# Fitting a helical minibinder to a DUF177 domain-containing protein

The binder covers a mixed surface on its target, a DUF177 domain-containing protein from Lentisphaerota: a helix with acidic and aliphatic side chains next to each other, a neighbouring strand, and a loop presenting a histidine and a phenylalanine.

Target sequence, possibly one domain of the protein: MIKIFTSRITYDGIIVEGEEPSEIFELDNERGLIAASPLKYKLKITPINGGYLATGSAEAIFELICDKCLAHFKERVKNSDICHLYENYHASELDLTEDIREDILILLPHRFMCSESCKGICFKCGTNLNIKQCSCHDTEKPDSVWNELNNLKI

Starting minibinder, 76 residues: QSMFSILKKIEKLLKELIEKSDSSKISAIEKFIKEYEELKKDLKEIMKNPGHGFSKKLFEKRMKKLEKKIEIALLQ

Predicted structure:
Amino acid sequence: MIKIFTSRITYDGIIVEGEEPSEIFELDNERGLIAASPLKYKLKITPINGGYLATGSAEAIFELICDKCLAHFKERVKNSDICHLYENYHASELDLTEDIREDILILLPHRFMCSESCKGICFKCGTNLNIKQCSCHDTEKPDSVWNELNNLKI
Amino acid sequence: QSMFSILKKIEKLLKELIEKSDSSKISAIEKFIKEYEELKKDLKEIMKNPGHGFSKKLFEKRMKKLEKKIEIALLQ
């Protein structure tokens, strides 16, 4: 939980820095997210007219499953431009947990690729082509079937 | 509210910020432009071939967070 008593926030503001256990991310392995490091954060919270402004950075490391070859790999995610306005805020605690969690999760890539050059899995035998060459590739000529169809005049 | 309508509002707010700002906000504007261009690029790729990492909910939140950051900058 990333919470702060508002009584600690002076006119000049306060810096809050720490780590939260990876449970903060509420991960679901069904999305290809296997594990996460702790969420590291450094935030400055300043009073503004009727509320608070939170700015700063956070980061974590995620273990992901590649969309193409299904290998496990690690991805570092860092948000250096955190900015949240809490208007008309009168509670005794400011709870930043959901917003900081989302600031990291929104930067996860939409496709999980272990590398830009990932070769994926062989369609015929399921071999991870980044690790091992299989014999199935040697027989495919991309245009040979297409050329045969073009020569058939019906 | 569609993702395209959110993106259009971000563009409008960004144009307004550029028009109303002096040199003190140039760095922030450059960051917002970069973030906006990355959103457009990613949306195009998602429409073509989304992967396991795609969440419509999270992508919409990413767009909304940029919208709010520009709105905050307009208030200053």

The binder's third helix lays L58, K61, R62 and K65 along target E102, D103, L105 and I106, while its K69 and I72 reach the strand carrying target C83 and L85. Its second helix and the following loop gather around target H110.

Every structure and effect on binding here is a prediction model's presumably reasonable guess, not a measurement. Each variant is built on the current lead, initially the starting design, and compared with it.

## D42->N + H52->Q

D42->N + H52->Q is predicted to impair binding. In the second helix, N42 rests on target H110 as the aspartate did. In the loop, Q52 keeps the histidine's contacts with target D67 and F112 and adds a hydrogen bond to the backbone of target I65. Binder K65 stops packing against target E102, but the contacts hardly explain the decline.

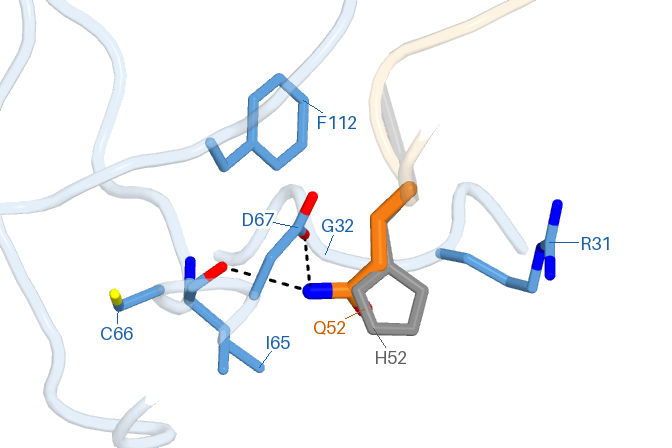
H52->Q near target I65, D67 and F112, with the old side chain gray, the new one orange and target residues blue. Dashes in these pictures mark polar contacts in a single prediction; the text counts only contacts that most of the models share.

## L58->I + K65->R + I72->Y

With L58->I + K65->R + I72->Y, the design is inferior by the score and cannot be placed reliably. The original residues, all in the third helix, meet target L105, the acidic E102/D103 pair, and C83/L85 respectively. Altered branching or added bulk may spoil that fit.

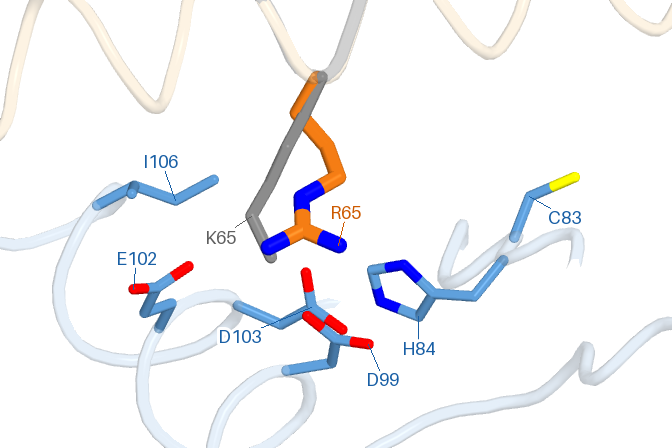
K65->R, overlaid on the earlier pose, near target D99, E102, D103 and I106.

## K61->L + R62->V

The model finds K61->L + R62->V far less likely to bind and gives it no dependable pose. Binder K61 had formed a salt bridge with target E102, and binder R62 had leaned on target I106. Removing two positive charges opposite an acidic helix is a plausible cause.

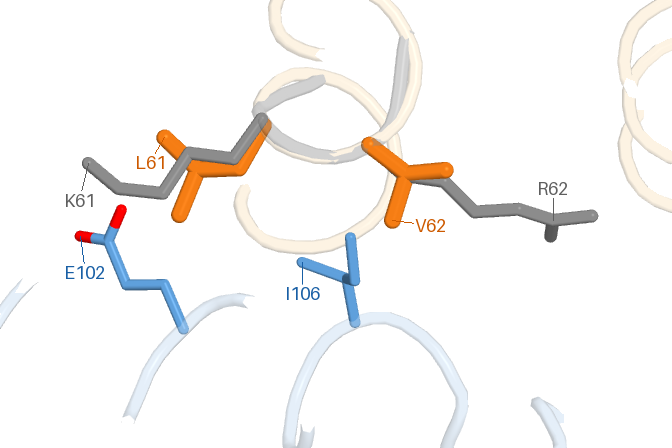
K61->L + R62->V, laid onto the earlier pose, beside target E102 and I106.

## K65->L + K69->M

K65->L + K69->M is predicted to be severely damaging, leaving the binder's position uncertain. Leucine cannot reproduce the salt bridges from binder K65 to target E102 and D103, and methionine replaces a lysine lying against target C83. Again, the third helix may have lost too much positive charge.

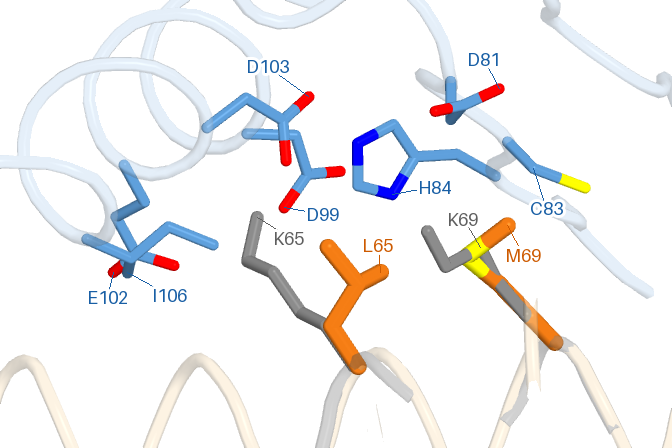
K65->L + K69->M, superposed on the earlier pose, with target D81, C83, E102 and D103.

## E45->D + K68->R

E45->D + K68->R is predicted to improve binding and becomes the current lead. The shorter D45, in the second helix, gives up a hydrogen bond to target H110 and only grazes that loop. In the third helix, R68 forms a salt bridge with target E87, where lysine had no stable partner. The new charge pair looks the likelier benefit, though neither swap is tested alone.

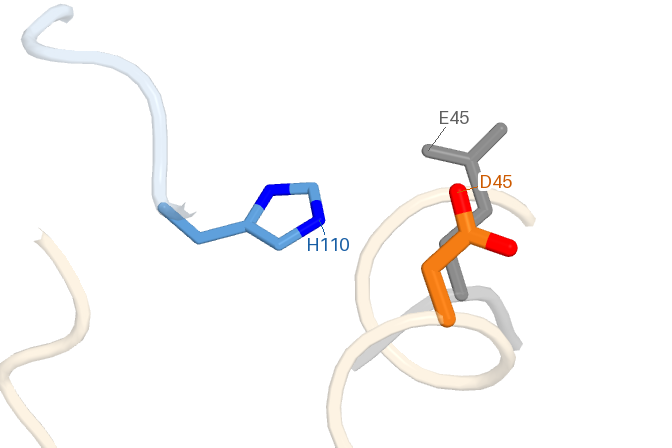
E45->D beside target H110.

## S55->R + K65->N

Adding S55->R + K65->N gives a design superior by the score, and both swaps carry forward. Where serine made no lasting contact, R55, early in the third helix, pairs with target D67, hydrogen-bonds to the backbone of target H110 and lies against target H110 and F112. Binder N65 gives up the lysine's salt bridges and rests on target I106, so a charge here is dispensable in this setting.

The pose shifts as well: binder H52 leaves target D67, binder D45 gains a salt bridge to target R111, and binder E35 approaches the like-charged target D81. The gain may belong to the whole rearrangement.

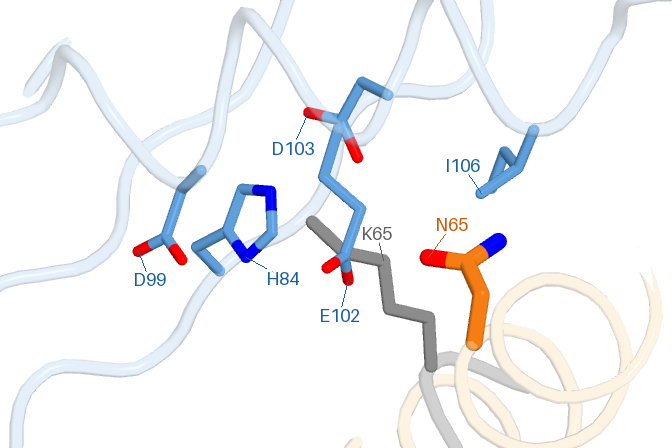
K65->N among target H84, D99, E102, D103 and I106.

## K31->R + M47->Y + R68->F

K31->R + M47->Y + R68->F is predicted to impair binding greatly. In the second helix, R31 keeps the salt bridge to target D81, and position 47 still has no steady partner. In the current lead, binder R68 hydrogen-bonds to target H84 and the C83 backbone. Phenylalanine cannot, and merely brushes the strand, which may explain the drop. The pose shifts, and binder D45 and N49 lose backbone hydrogen bonds with target R111.

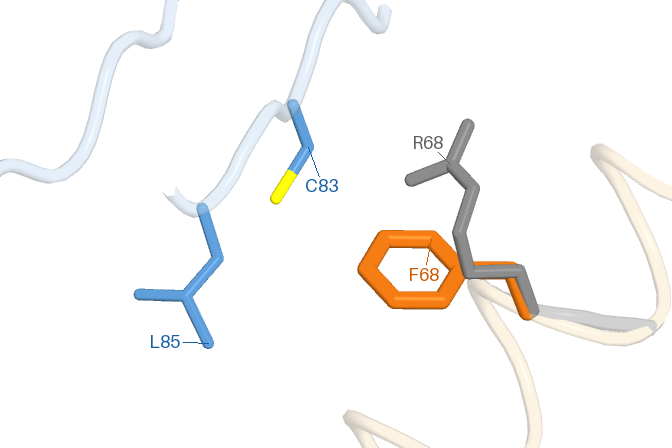
R68->F near target C83 and L85, with the old binder laid onto the new pose.

## K48->V + G51->W

By the model, K48->V + G51->W is less likely to bind. Binder position 48 makes no consistent contact either way. In the loop, W51 packs against target H110 and R111 and bonds to the H110 backbone, where glycine did little. However, binder R55 loses its own bond to that backbone and binder K69 leaves target C83, so the large ring may disturb more than it adds.

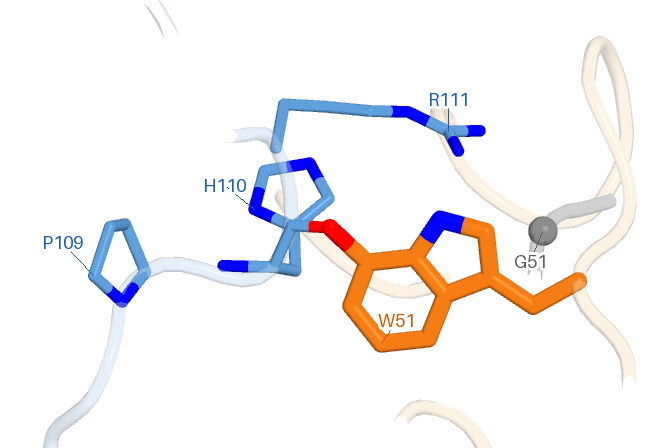
G51->W against target P109, H110 and R111.

## F4->Y + E35->Q + F54->Y + R68->Q

F4->Y + E35->Q + F54->Y + R68->Q is far inferior by the score, with no trustworthy pose. Binder F4, in the first helix, lies outside the interface, and neutralizing binder E35 should ease repulsion from target D81. Suspicion therefore falls on the added hydroxyl at binder F54, which had nestled against target E30 and L33, and on losing the arginine that engaged the target strand.

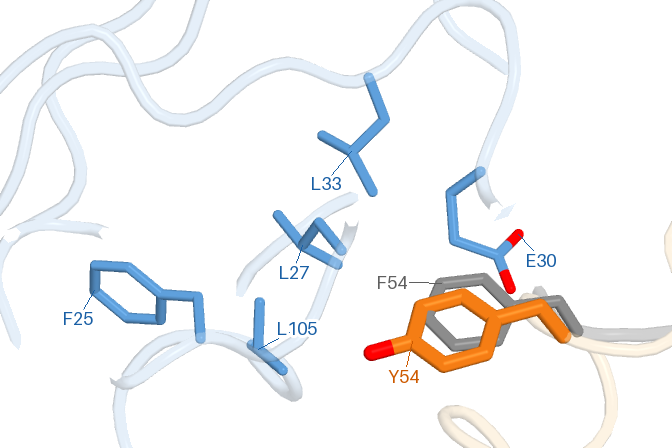
F54->Y with target F25, L27, E30, L33 and L105.

## F54->S + K61->V

The pair F54->S + K61->V is predicted to be highly damaging, and the binder docks differently. S54 trades the ring's packing against target E30 and L33 for a backbone hydrogen bond with target R31. Binder V61 touches target E102, L105 and I106 but cannot form the lysine's salt bridge. The new contacts apparently do not repay these losses.

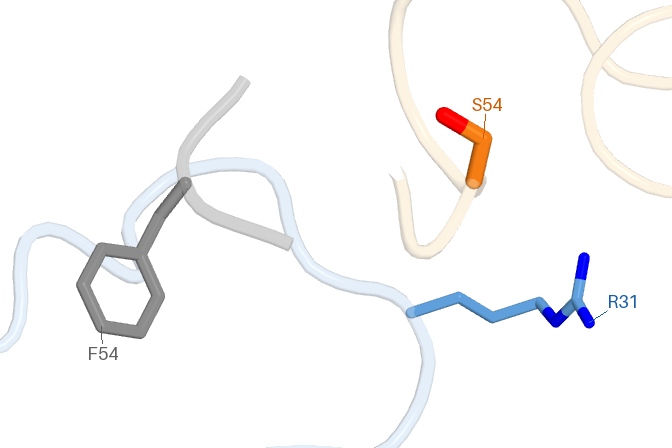
F54->S near target R31, with the old binder superposed on the new pose.

## K31->R + K61->A

K31->R + K61->A leaves the design much less likely to bind, by the model. Binder R31 still pairs with target D81, but A61 scarcely reaches target E102. The pose shifts, and hydrogen bonds with target R111 and C83 disappear. This suggests that the lysine's salt bridge helps keep the whole binder in register.

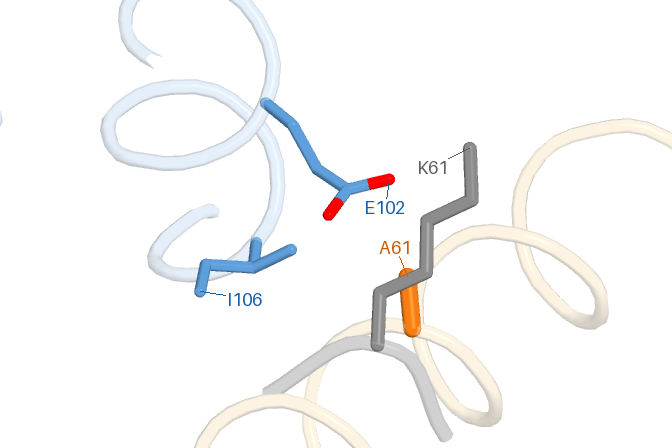
K61->A opposite target E102 and I106.

## F4->M + F54->L

Binding is predicted to be sharply impaired by F4->M + F54->L. Binder position 4 remains off the interface, while L54 keeps contact with target E30 but loses target L33. Hydrogen bonds with target R111 and C83 vanish again. Hydrophobicity alone seems insufficient at binder position 54, where a broad ring may matter.

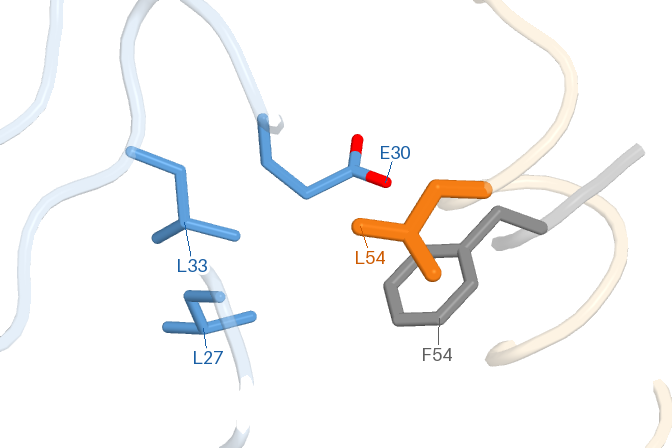
F54->L beside target L27, E30 and L33.

## G51->P + K61->R + L75->K

G51->P + K61->R + L75->K is predicted to be advantageous and takes over as the current lead. Binder P51 only skims target H110 and R111, though it may stiffen its own loop. Binder R61 preserves the salt bridge to target E102. At the end of the third helix, K75 pairs with target E87, where leucine had hardly reached target L85. That pairing is the clearest addition, but its share cannot be separated.

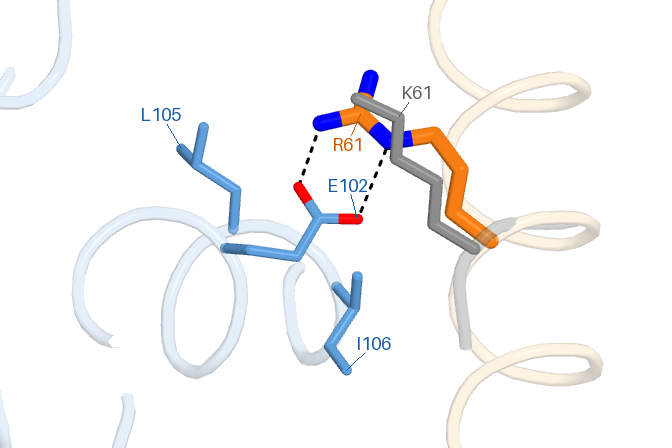
K61->R alongside target E102, L105 and I106.

## K9->E + K31->R + R61->K + Q76->L

K9->E + K31->R + R61->K + Q76->L is more likely to bind, by the model, and all four swaps are kept. Binder position 9 has no regular target contact, while R31 and the restored K61 maintain the bridges to target D81 and E102. The terminal L76 settles on target I48 and L53, a hydrophobic strand patch that glutamine left unused. Covering it plausibly helps, as may a new salt bridge from binder K69 to target D81.

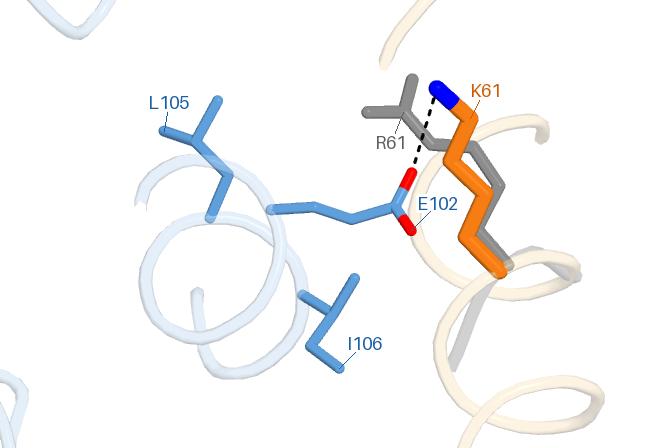
R61->K facing target E102, L105 and I106.

## F32->Y + D42->G + N49->P

By the score, F32->Y + D42->G + N49->P is greatly inferior. Either ring at binder position 32 only grazes target D81. Binder G42 gives up packing against target H110, and P49, in the loop, loses the asparagine's packing and backbone hydrogen bond with target R111. Glycine may also weaken the helix and proline distort the loop, outweighing the packing gained elsewhere.

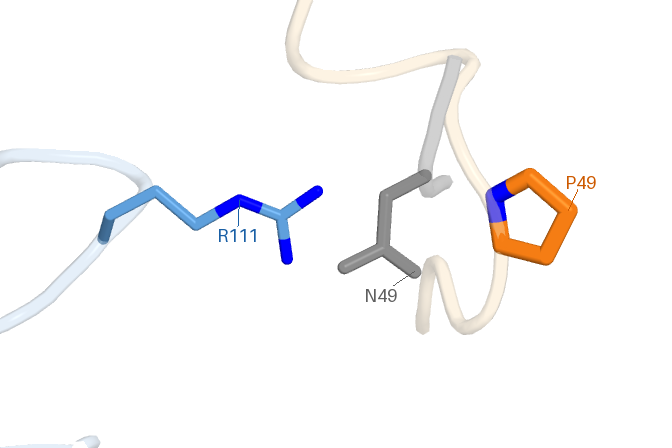
N49->P next to target R111.

## F54->W + K61->R

F54->W + K61->R is predicted to be tolerated, with no clear gain, so the current lead stays. Binder W54 rests on target F112 instead of target L27, E30 and L33, and binder R61 holds the bridge to target E102. A large aromatic can apparently find alternative packing here.

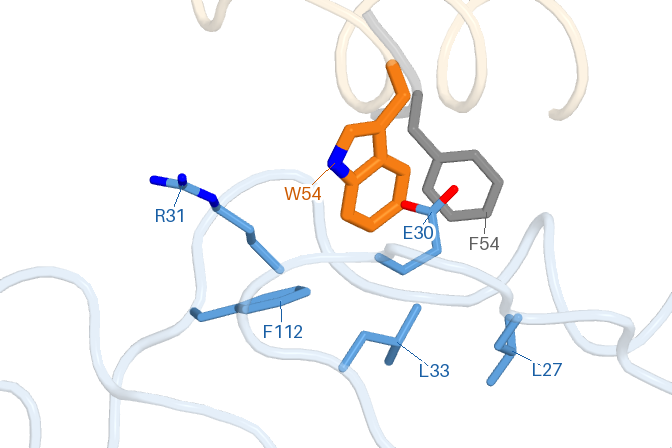
F54->W amid target L27, E30, L33 and F112.

## D42->L + R55->I

D42->L + R55->I is about level by the score and is not adopted. Binder L42 largely withdraws from target H110. Binder I55 lies against target H110 and F112, without the arginine's salt bridge to target D67. That bridge seems replaceable, perhaps offset by new packing from binder R62 and less repulsion between binder E35 and target D81.

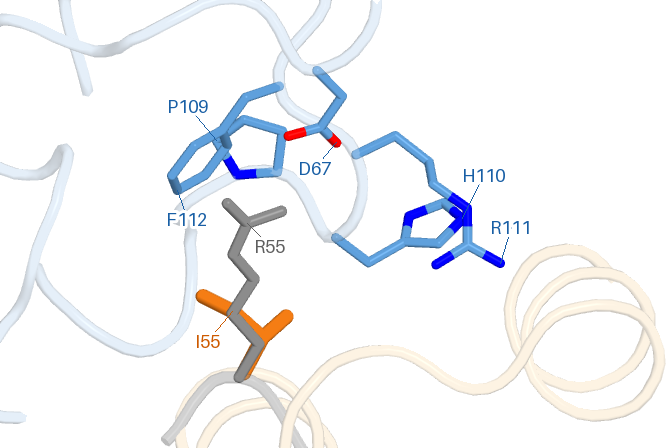
R55->I near target D67, H110 and F112.

## R31->Y + D45->L + R62->F + R68->V

R31->Y + D45->L + R62->F + R68->V is predicted to be very damaging, and no reliable pose emerges. Binder R62 had only brushed target I106, but its R31, D45 and R68 had made salt bridges or hydrogen bonds with target D81, H110/R111 and C83/H84 respectively. Largely hydrophobic replacements probably suit these polar partners poorly.

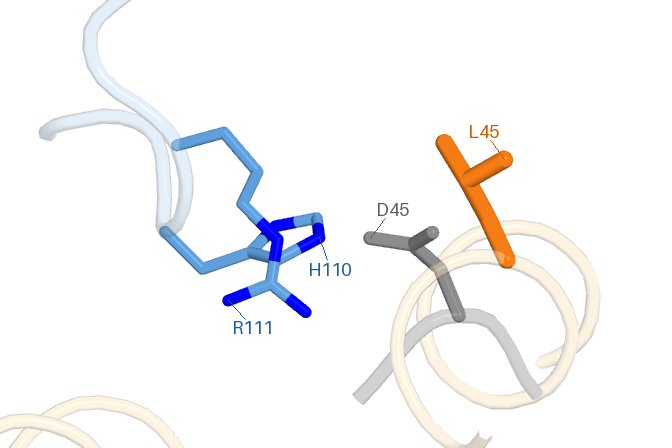
D45->L, overlaid on the earlier pose, beside target H110 and R111.

## The final design and what the target wants

The best design is the lead produced by K9->E + K31->R + R61->K + Q76->L. It is far superior to the start by the score, and its interface is confidently predicted. Altogether it carries K9->E + K31->R + E45->D + G51->P + S55->R + K65->N + K68->R + L75->K + Q76->L.

Final sequence: QSMFSILKEIEKLLKELIEKSDSSKISAIERFIKEYEELKKDLKDIMKNPPHGFRKKLFEKRMKNLERKIEIALKL

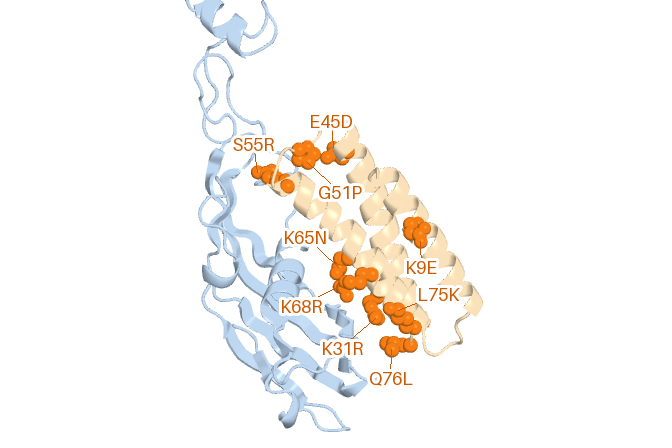
The final complex, with the target pale blue, the binder pale orange and side chains that differ from the start as orange spheres.

Because the swaps always come in groups, preferences at single positions are inferences. The predictions favor positive charges facing the target's acids: lysine or arginine at binder positions 61 and 31 for target E102 and D81, and lysines at binder 69 and 75 for target D81 and E87. They also favor specific polar contacts, with binder R68 bonding to target C83 and H84, and binder D45 and N49 holding the target's H110/R111 loop.

For packing, they favor phenylalanine at binder 54 against target L27, E30 and L33, with tryptophan tolerated. Aliphatic residues at binder 58, 72 and 76 cover target L105, C83/L85 and I48/L53 respectively. Binder 55 can meet target F112 with arginine or isoleucine, and asparagine serves at binder 65.

The predictions argue against uncharged residues at binder 61 or 68, smaller side chains and possibly tyrosine at 54, tryptophan at 51, and glycine at 42 combined with proline at 49.